Side-chain replacements in a nanobody against a Nocardiaceae LuxR-family regulator

A phenylalanine projecting from a helix marked the site addressed on the target, a bacterial regulatory protein of the LuxR family from Nocardiaceae. The binder was a 119-residue nanobody. All structures and effects on binding described here were computed, and are plausible estimates rather than measurements.

Target sequence: MEFVQSTRMAPTCMAHVRGRRVNSRTPRLSAREIEVLLTWLRADSKQEVALELRVGVGTVNTHISRIRTKYINVGRPAPTKAALFARAIQDGHTTLDEW

Starting binder sequence: QVQLVESGGGLVQPGGSLRLSCAASGSTSSILLMGWYRQAPGEQRESVASMFNSGSTLYADSVKGRFTISRDNAKNTVALQMNSLKPEDTAVYYCHALDMANDRARSYWGQGTQVTVSS

Here is the predicted structure of the unmutated complex.
Amino acid sequence: MEFVQSTRMAPTCMAHVRGRRVNSRTPRLSAREIEVLLTWLRADSKQEVALELRVGVGTVNTHISRIRTKYINVGRPAPTKAALFARAIQDGHTTLDEW
Amino acid sequence: QVQLVESGGGLVQPGGSLRLSCAASGSTSSILLMGWYRQAPGEQRESVASMFNSGSTLYADSVKGRFTISRDNAKNTVALQMNSLKPEDTAVYYCHALDMANDRARSYWGQGTQVTVSS
Repeated sequence: MEFVQSTRMAPTCMAHVRGRRVNSRTPRLSAREIEVLLTWLRADSKQEVALELRVGVGTVNTHISRIRTKYINVGRPAPTKAALFARAIQDGHTTLDEW
Repeated sequence: QVQLVESGGGLVQPGGSLRLSCAASGSTSSILLMGWYRQAPGEQRESVASMFNSGSTLYADSVKGRFTISRDNAKNTVALQMNSLKPEDTAVYYCHALDMANDRARSYWGQGTQVTVSS
């Protein structure tokens, strides 16, 4: 499957959204926000995320809330974990092959 | 739990067409997307086409313009129309569903159906 690049030169840190913004309302997530998001999508609880990332649960909650706000601001609200998962796949932060 | 039942594989000549179908049953209310993967001998399994609940689709570059994923009138059923088939499309094709029951990502797989493109 080649519709999502496995390298991170494309949509994230290297290829910032310069060429993609024409028809995309992809929020700008920081590297840390992407890390928290993907860790959350694999976890059963925010406590697991906190342990994995060596932060407090409050910090995890703050990051997830910030990510959701960024999606609201571009007209693509993600109020559930399933919605966040769909966004992560659509925006290239993860690929179907990894799940 | 989700069960996937596939149909439609077979032997076809290059340039030919096949249509695969897959129905999901069981606890299906939380399925986020359904689609198709394929695996040729000695290769890694690769995603071919997927459709989200919203109707948004994703295709592998190698099949764009030749394959079309669609959803049947019966909910939780997806089909893959495969046109202009090439020998390199030969593989076992697996139906895939990504479920989010209890906010936990879980993949479910069909048993696979062989597609062989050979003259």

Residues were numbered sequentially along each chain, not by an antibody scheme. In the starting model, that phenylalanine, target Phe85, was surrounded by binder Leu32 of CDR1 and Leu98, Met100 and Ala105 of CDR3. Binder Phe52 of CDR2 lay further along the same helix, and binder Arg104 paired with target Asp44. Each mutant was made from, and compared with, the best design so far, termed the incumbent. Replacements were carried forward only where stated.

1. S50D with L58A, both in CDR2, was predicted to make the nanobody a looser binder than the starting design. Binder Ser50 had grazed target Leu96, and binder Leu58 had grazed target Ile89 and Leu96. The mutant could not be placed reliably on the target. A new charge beside this nonpolar patch, the loss of leucine bulk, or both may have been responsible.

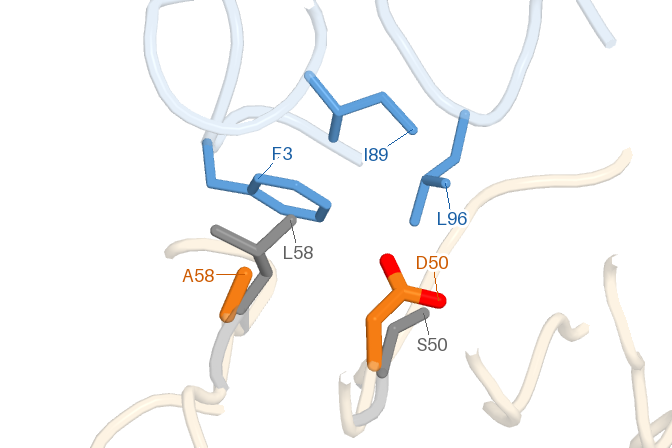
S50D and L58A near target Phe3, Ile89 and Leu96, with the mutant laid onto the earlier pose, old side chains in gray, new ones in orange and target residues in blue. The close-ups each come from a single predicted structure, whose polar contacts are dashed; the text follows the consensus of the predictions, so the two can differ.

2. Applied together, F52M in CDR2 and D103Y in CDR3 were predicted to be detrimental to binding. Binder Phe52 had rested against target Ala86, Ile89 and Gln90, while binder Asp103 had touched target Lys81 and hydrogen-bonded to it through the backbone. No dependable complex emerged for the mutant, and the cost of losing one ring could not be separated from that of adding the other.

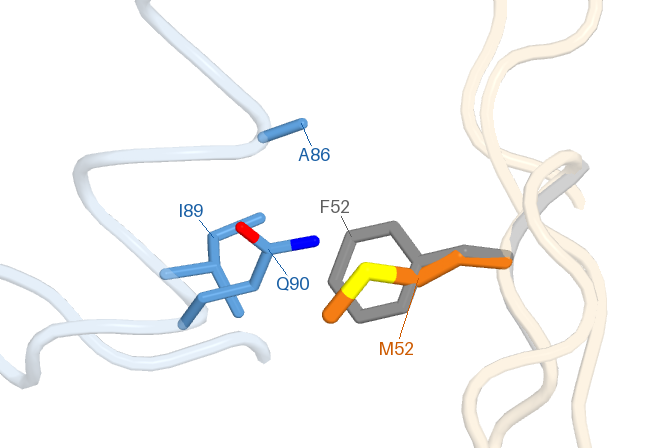
F52M laid onto the earlier pose, beside target Ala86, Ile89 and Gln90.

3. F52Y alone rendered the binder less potent in the prediction. Tyrosine retained the ring that had met target Ala86, Ile89 and Gln90, yet the binding mode became uncertain. The added hydroxyl may have lacked either room or a hydrogen-bond partner against the helix.

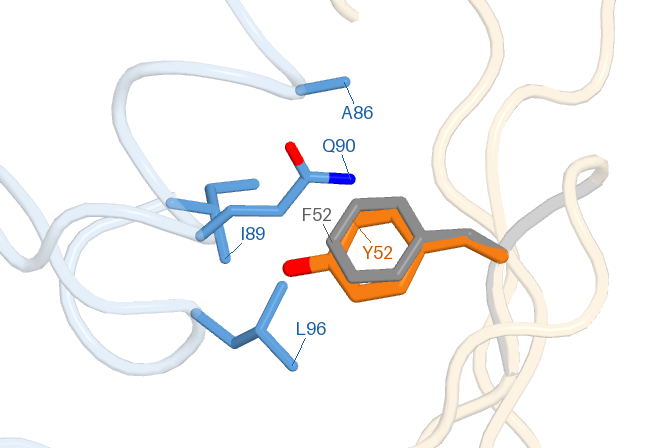
F52Y laid onto the earlier pose, with target Ala86, Ile89, Gln90 and Leu96.

4. L32Y in CDR1 was expected to give a looser binder than the incumbent. The leucine had covered target Phe85 and Ala86, whereas the tyrosine mutant found no well-defined position. A longer, rigid side chain with a polar tip probably fitted poorly in this nonpolar spot.

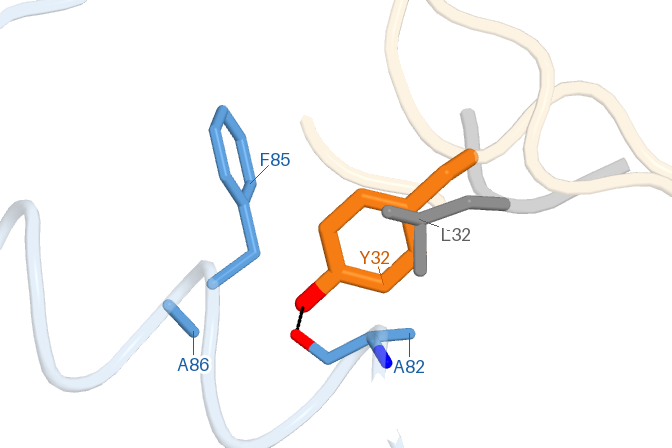
L32Y with target Ala82, Phe85 and Ala86.

5. Applied to the neighboring CDR1 position, L33V was predicted to be neutral for binding. Valine touched target Leu96, as leucine had. The binder shifted, so that its Tyr37 met target Asp97 and hydrogen-bonded to that residue's backbone, and its His96 reached target Leu96. These added contacts brought no evident net gain, and Leu33 was kept in the binder.

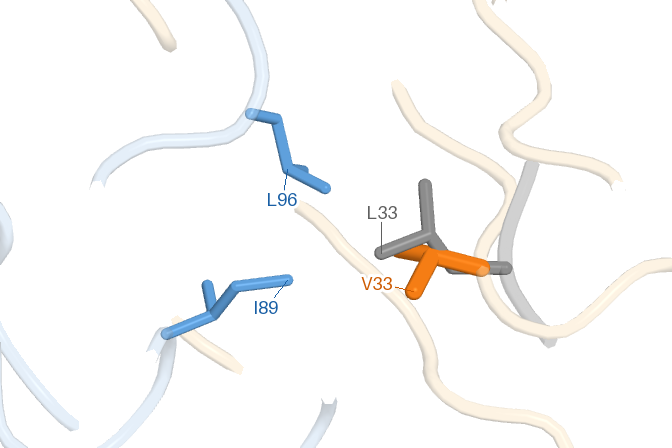
L33V beside target Ile89 and Leu96.

6. M100F with A105P, both in CDR3, rendered the binder more potent in the model, and this mutant became the incumbent. The pose moved, but binder residue 100 still met target Lys81, Ala82 and Phe85, and residue 105 still met target Phe85 and Trp99. A phenyl ring might have covered the helix better than flexible methionine, and proline might have stiffened the loop. This comparison alone could not divide the credit.

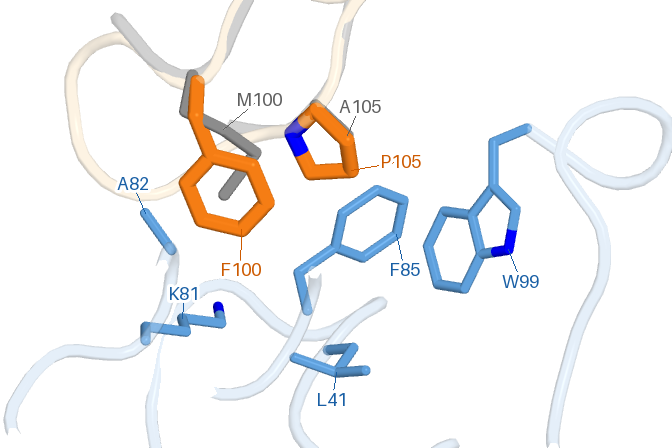
M100F and A105P, with the old binder laid onto the new pose, among target Leu41, Lys81, Ala82, Phe85 and Trp99.

7. L98F in CDR3 was computed to loosen binding relative to the incumbent. Leucine had contacted target Phe85, and phenylalanine also reached target Leu96 and Trp99. However, the binder was repositioned, and its Leu32 exchanged target Ala86 for Ala82. The larger ring appeared to gain its contacts at the expense of the surrounding fit.

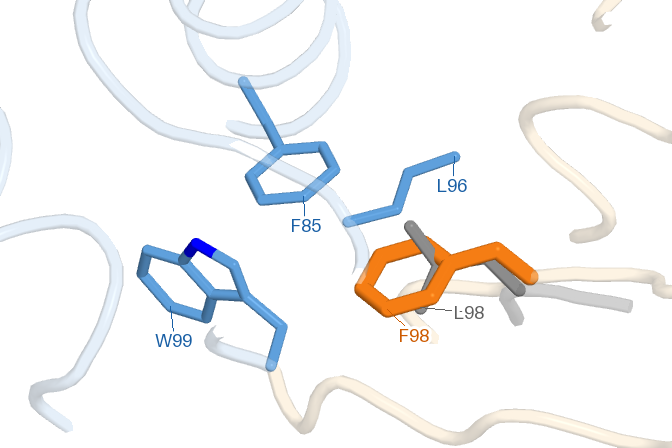
L98F with target Phe85, Leu96 and Trp99.

8. Applied to the incumbent, R104K in CDR3 was predicted to be beneficial for binding, and it was carried forward. Arginine and lysine each formed a salt bridge with target Asp44, although the pose changed. Lysine's smaller charged group may have been easier to accommodate, but the contacts themselves did not explain the gain.

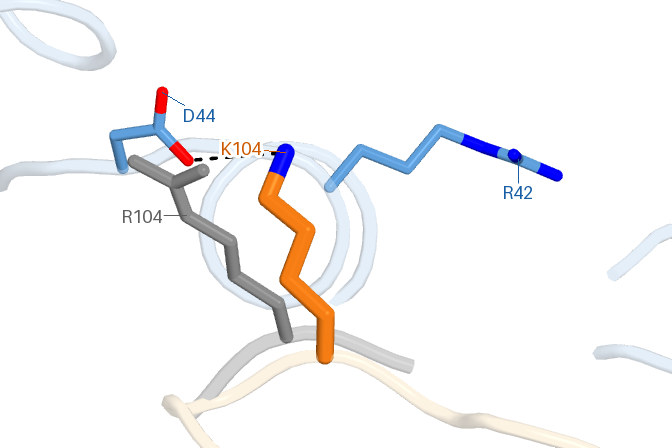
R104K near target Arg42 and Asp44.

9. F100M, a return to the starting residue, rendered the modelled binder less potent. Methionine stayed against target Ala82 and Phe85 but lost the contact that phenylalanine had made with target Lys81. Because binder Pro105 remained in place, this mutant showed that Phe100 contributed in its own right, plausibly by spanning the helix surface from the lysine to the target's ring.

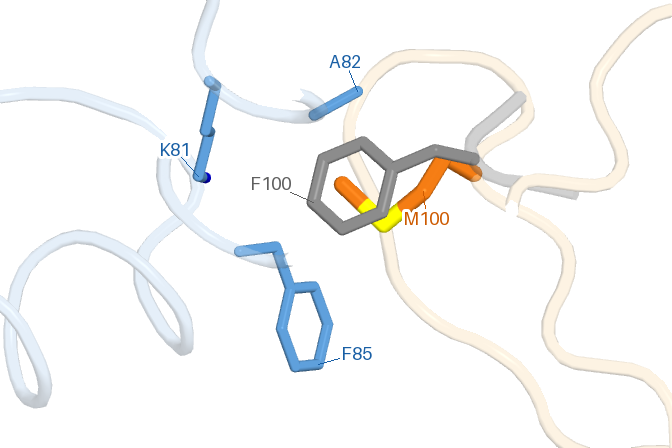
F100M with target Lys81, Ala82 and Phe85.

10. K104E was predicted to make the nanobody a far looser binder than the incumbent. The salt bridge to target Asp44 disappeared, and glutamate made no persistent contact with the target. Reversing the charge presumably replaced attraction with repulsion between carboxylates, consistent with both lysine and arginine having paired there.

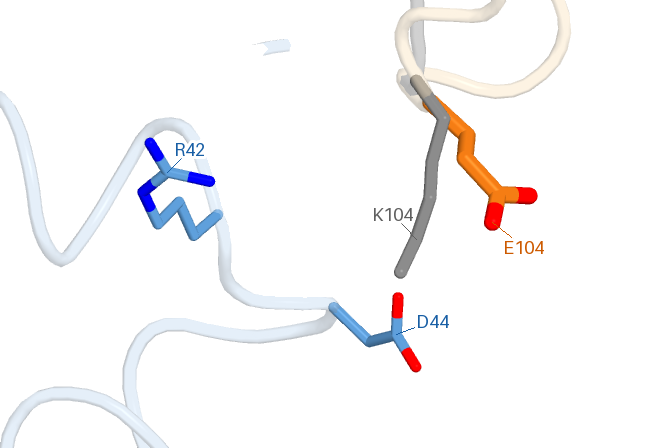
K104E near target Arg42 and Asp44.

11. Applied to the same incumbent, F100Q was predicted to be severely detrimental to binding. Where phenylalanine had lain across target Lys81, Ala82 and Phe85, glutamine yielded no trustworthy arrangement of the complex. Glutamine resembles methionine in length but ends in a polar amide, so its larger penalty suggested that this patch required a nonpolar partner.

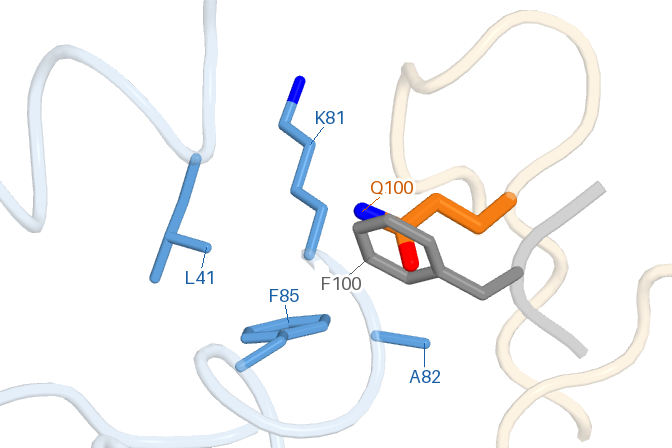
F100Q with target Leu41, Lys81, Ala82 and Phe85.

12. F52L combined with K104R rendered the binder less potent, as computed. Binder Leu52 kept target Ala86 and Gln90 but no longer reached Ile89, while binder Arg104 preserved the salt bridge to target Asp44. The shorter reach of leucine may have mattered. However, arginine had already compared unfavorably with lysine, so the loss could not be assigned to F52L.

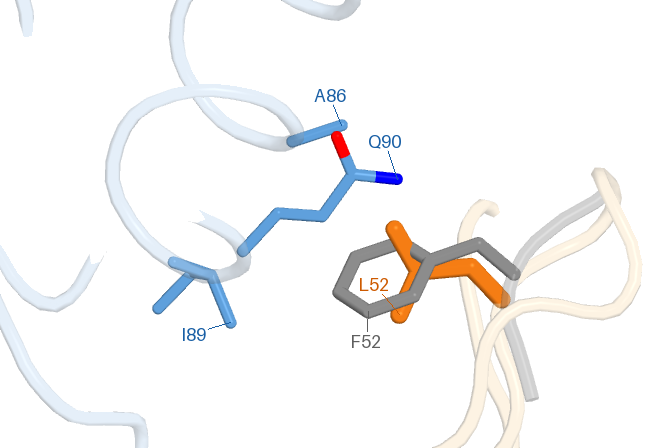
F52L beside target Ala86, Ile89 and Gln90.

13. L98I was expected to make the nanobody a tighter binder, and the mutant became the incumbent. Both isomers contacted target Phe85, so no new partner accounted for the difference. Isoleucine branches closer to the backbone, which may have improved the fit or steadied the base of CDR3 without the bulk of phenylalanine.

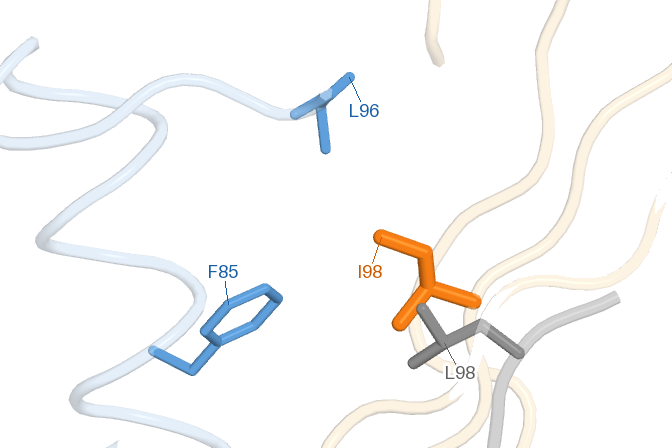
L98I with target Phe85 and Leu96.

14. Applied jointly, T57D in CDR2 and F100W in CDR3 were predicted to be detrimental to binding. Binder residue 57 had no lasting target contact in either form. Tryptophan still met target Lys81, Ala82 and Phe85, but the pose moved and binder Leu32 lost target Ala86. Crowding by the larger ring was a reasonable inference, although an effect of the added negative charge could not be excluded.

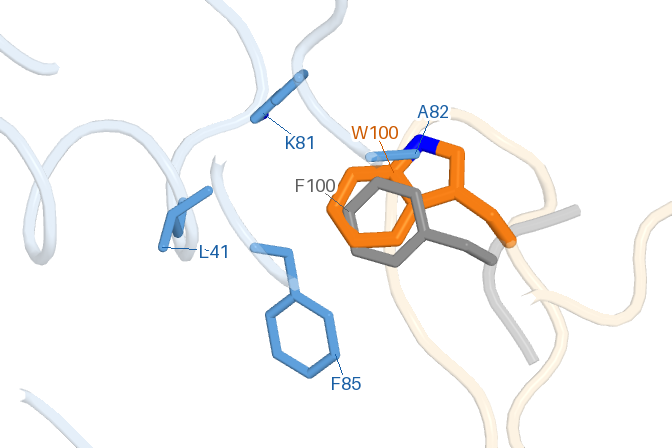
F100W with target Leu41, Lys81, Ala82 and Phe85.

15. P105A rendered the binder neither more nor less potent in the prediction, and proline was retained. Alanine touched target Phe85 and Trp99 just as proline had, so either compact nonpolar residue seemed sufficient. Together with mutant 9, this pointed to M100F as the main source of the gain in mutant 6.

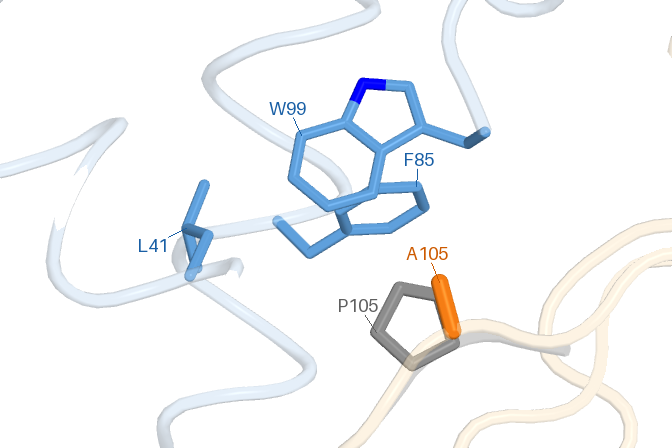
P105A among target Leu41, Phe85 and Trp99.

16. F100L was computed to give a looser binder than the incumbent. Leucine held target Lys81 and Ala82 but lost Phe85, and in the altered pose binder Leu32 parted from target Ala86. Binder Asp103 gained a salt bridge with target Lys81, and binder Ser107 a hydrogen bond to the backbone of target Trp99. These polar contacts apparently did not offset the lost nonpolar ones.

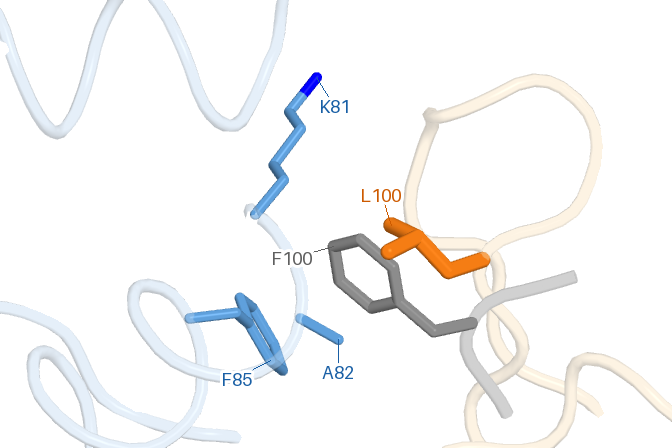
F100L with target Lys81, Ala82 and Phe85.

17. Applied to the incumbent, S107N near the end of CDR3 was predicted to be beneficial for binding, and it was adopted. Serine had only brushed target Trp99, whereas asparagine hydrogen-bonded to its backbone. The longer amide side chain probably bridged a gap that serine had closed only in the shifted pose of mutant 16.

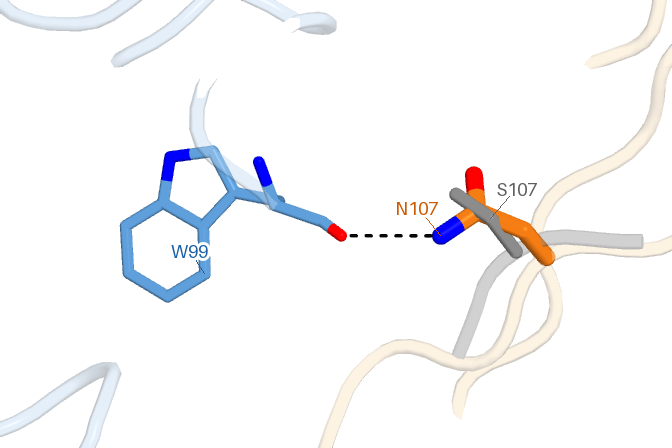
S107N beside target Trp99.

The best design overall was mutant 17, which carried L98I, M100F, R104K, A105P and S107N. It was predicted to bind far better than the starting design, and its interface was modelled with confidence.

Final binder sequence: QVQLVESGGGLVQPGGSLRLSCAASGSTSSILLMGWYRQAPGEQRESVASMFNSGSTLYADSVKGRFTISRDNAKNTVALQMNSLKPEDTAVYYCHAIDFANDKPRNYWGQGTQVTVSS

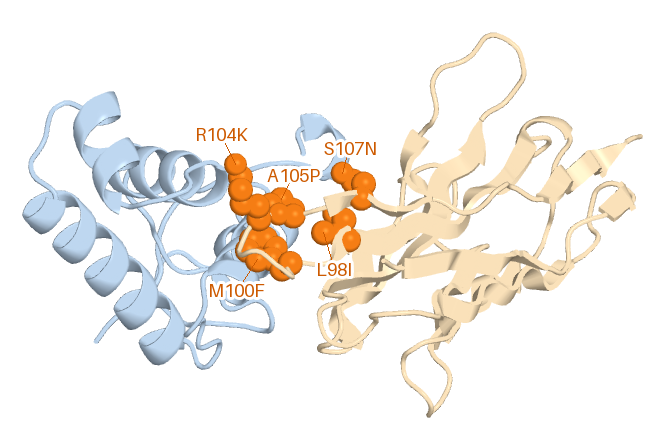
The whole final complex, with the target in pale blue, the binder in pale orange and the side chains that differ from the start as orange spheres.

Taken together, the predictions favored a binder that enclosed target Phe85 with closely fitted nonpolar side chains. Binder position 100 did best with phenylalanine, which spanned target Lys81, Ala82 and Phe85. Isoleucine was preferred at binder position 98 and leucine at 32, while proline or alanine served at 105. Binder Phe52 extended this surface over target Ala86, Ile89 and Gln90.

Around that core, the predictions favored a positive charge at binder position 104, preferably lysine, facing target Asp44, and asparagine at 107 to reach the backbone of target Trp99. The final model also held hydrogen bonds from binder Tyr37 to target Asp97 and from the backbone of binder Asp103 to target Lys81, although neither position was tested alone. The replacements most to be avoided in the binder were an acid at 104 and a polar amide at 100, followed by methionine or leucine at 100, an aromatic ring at 32 or 98, and tyrosine at 52. Added contacts were a poor guide to predicted binding when they came with a disturbed fit along the target's Phe85 helix.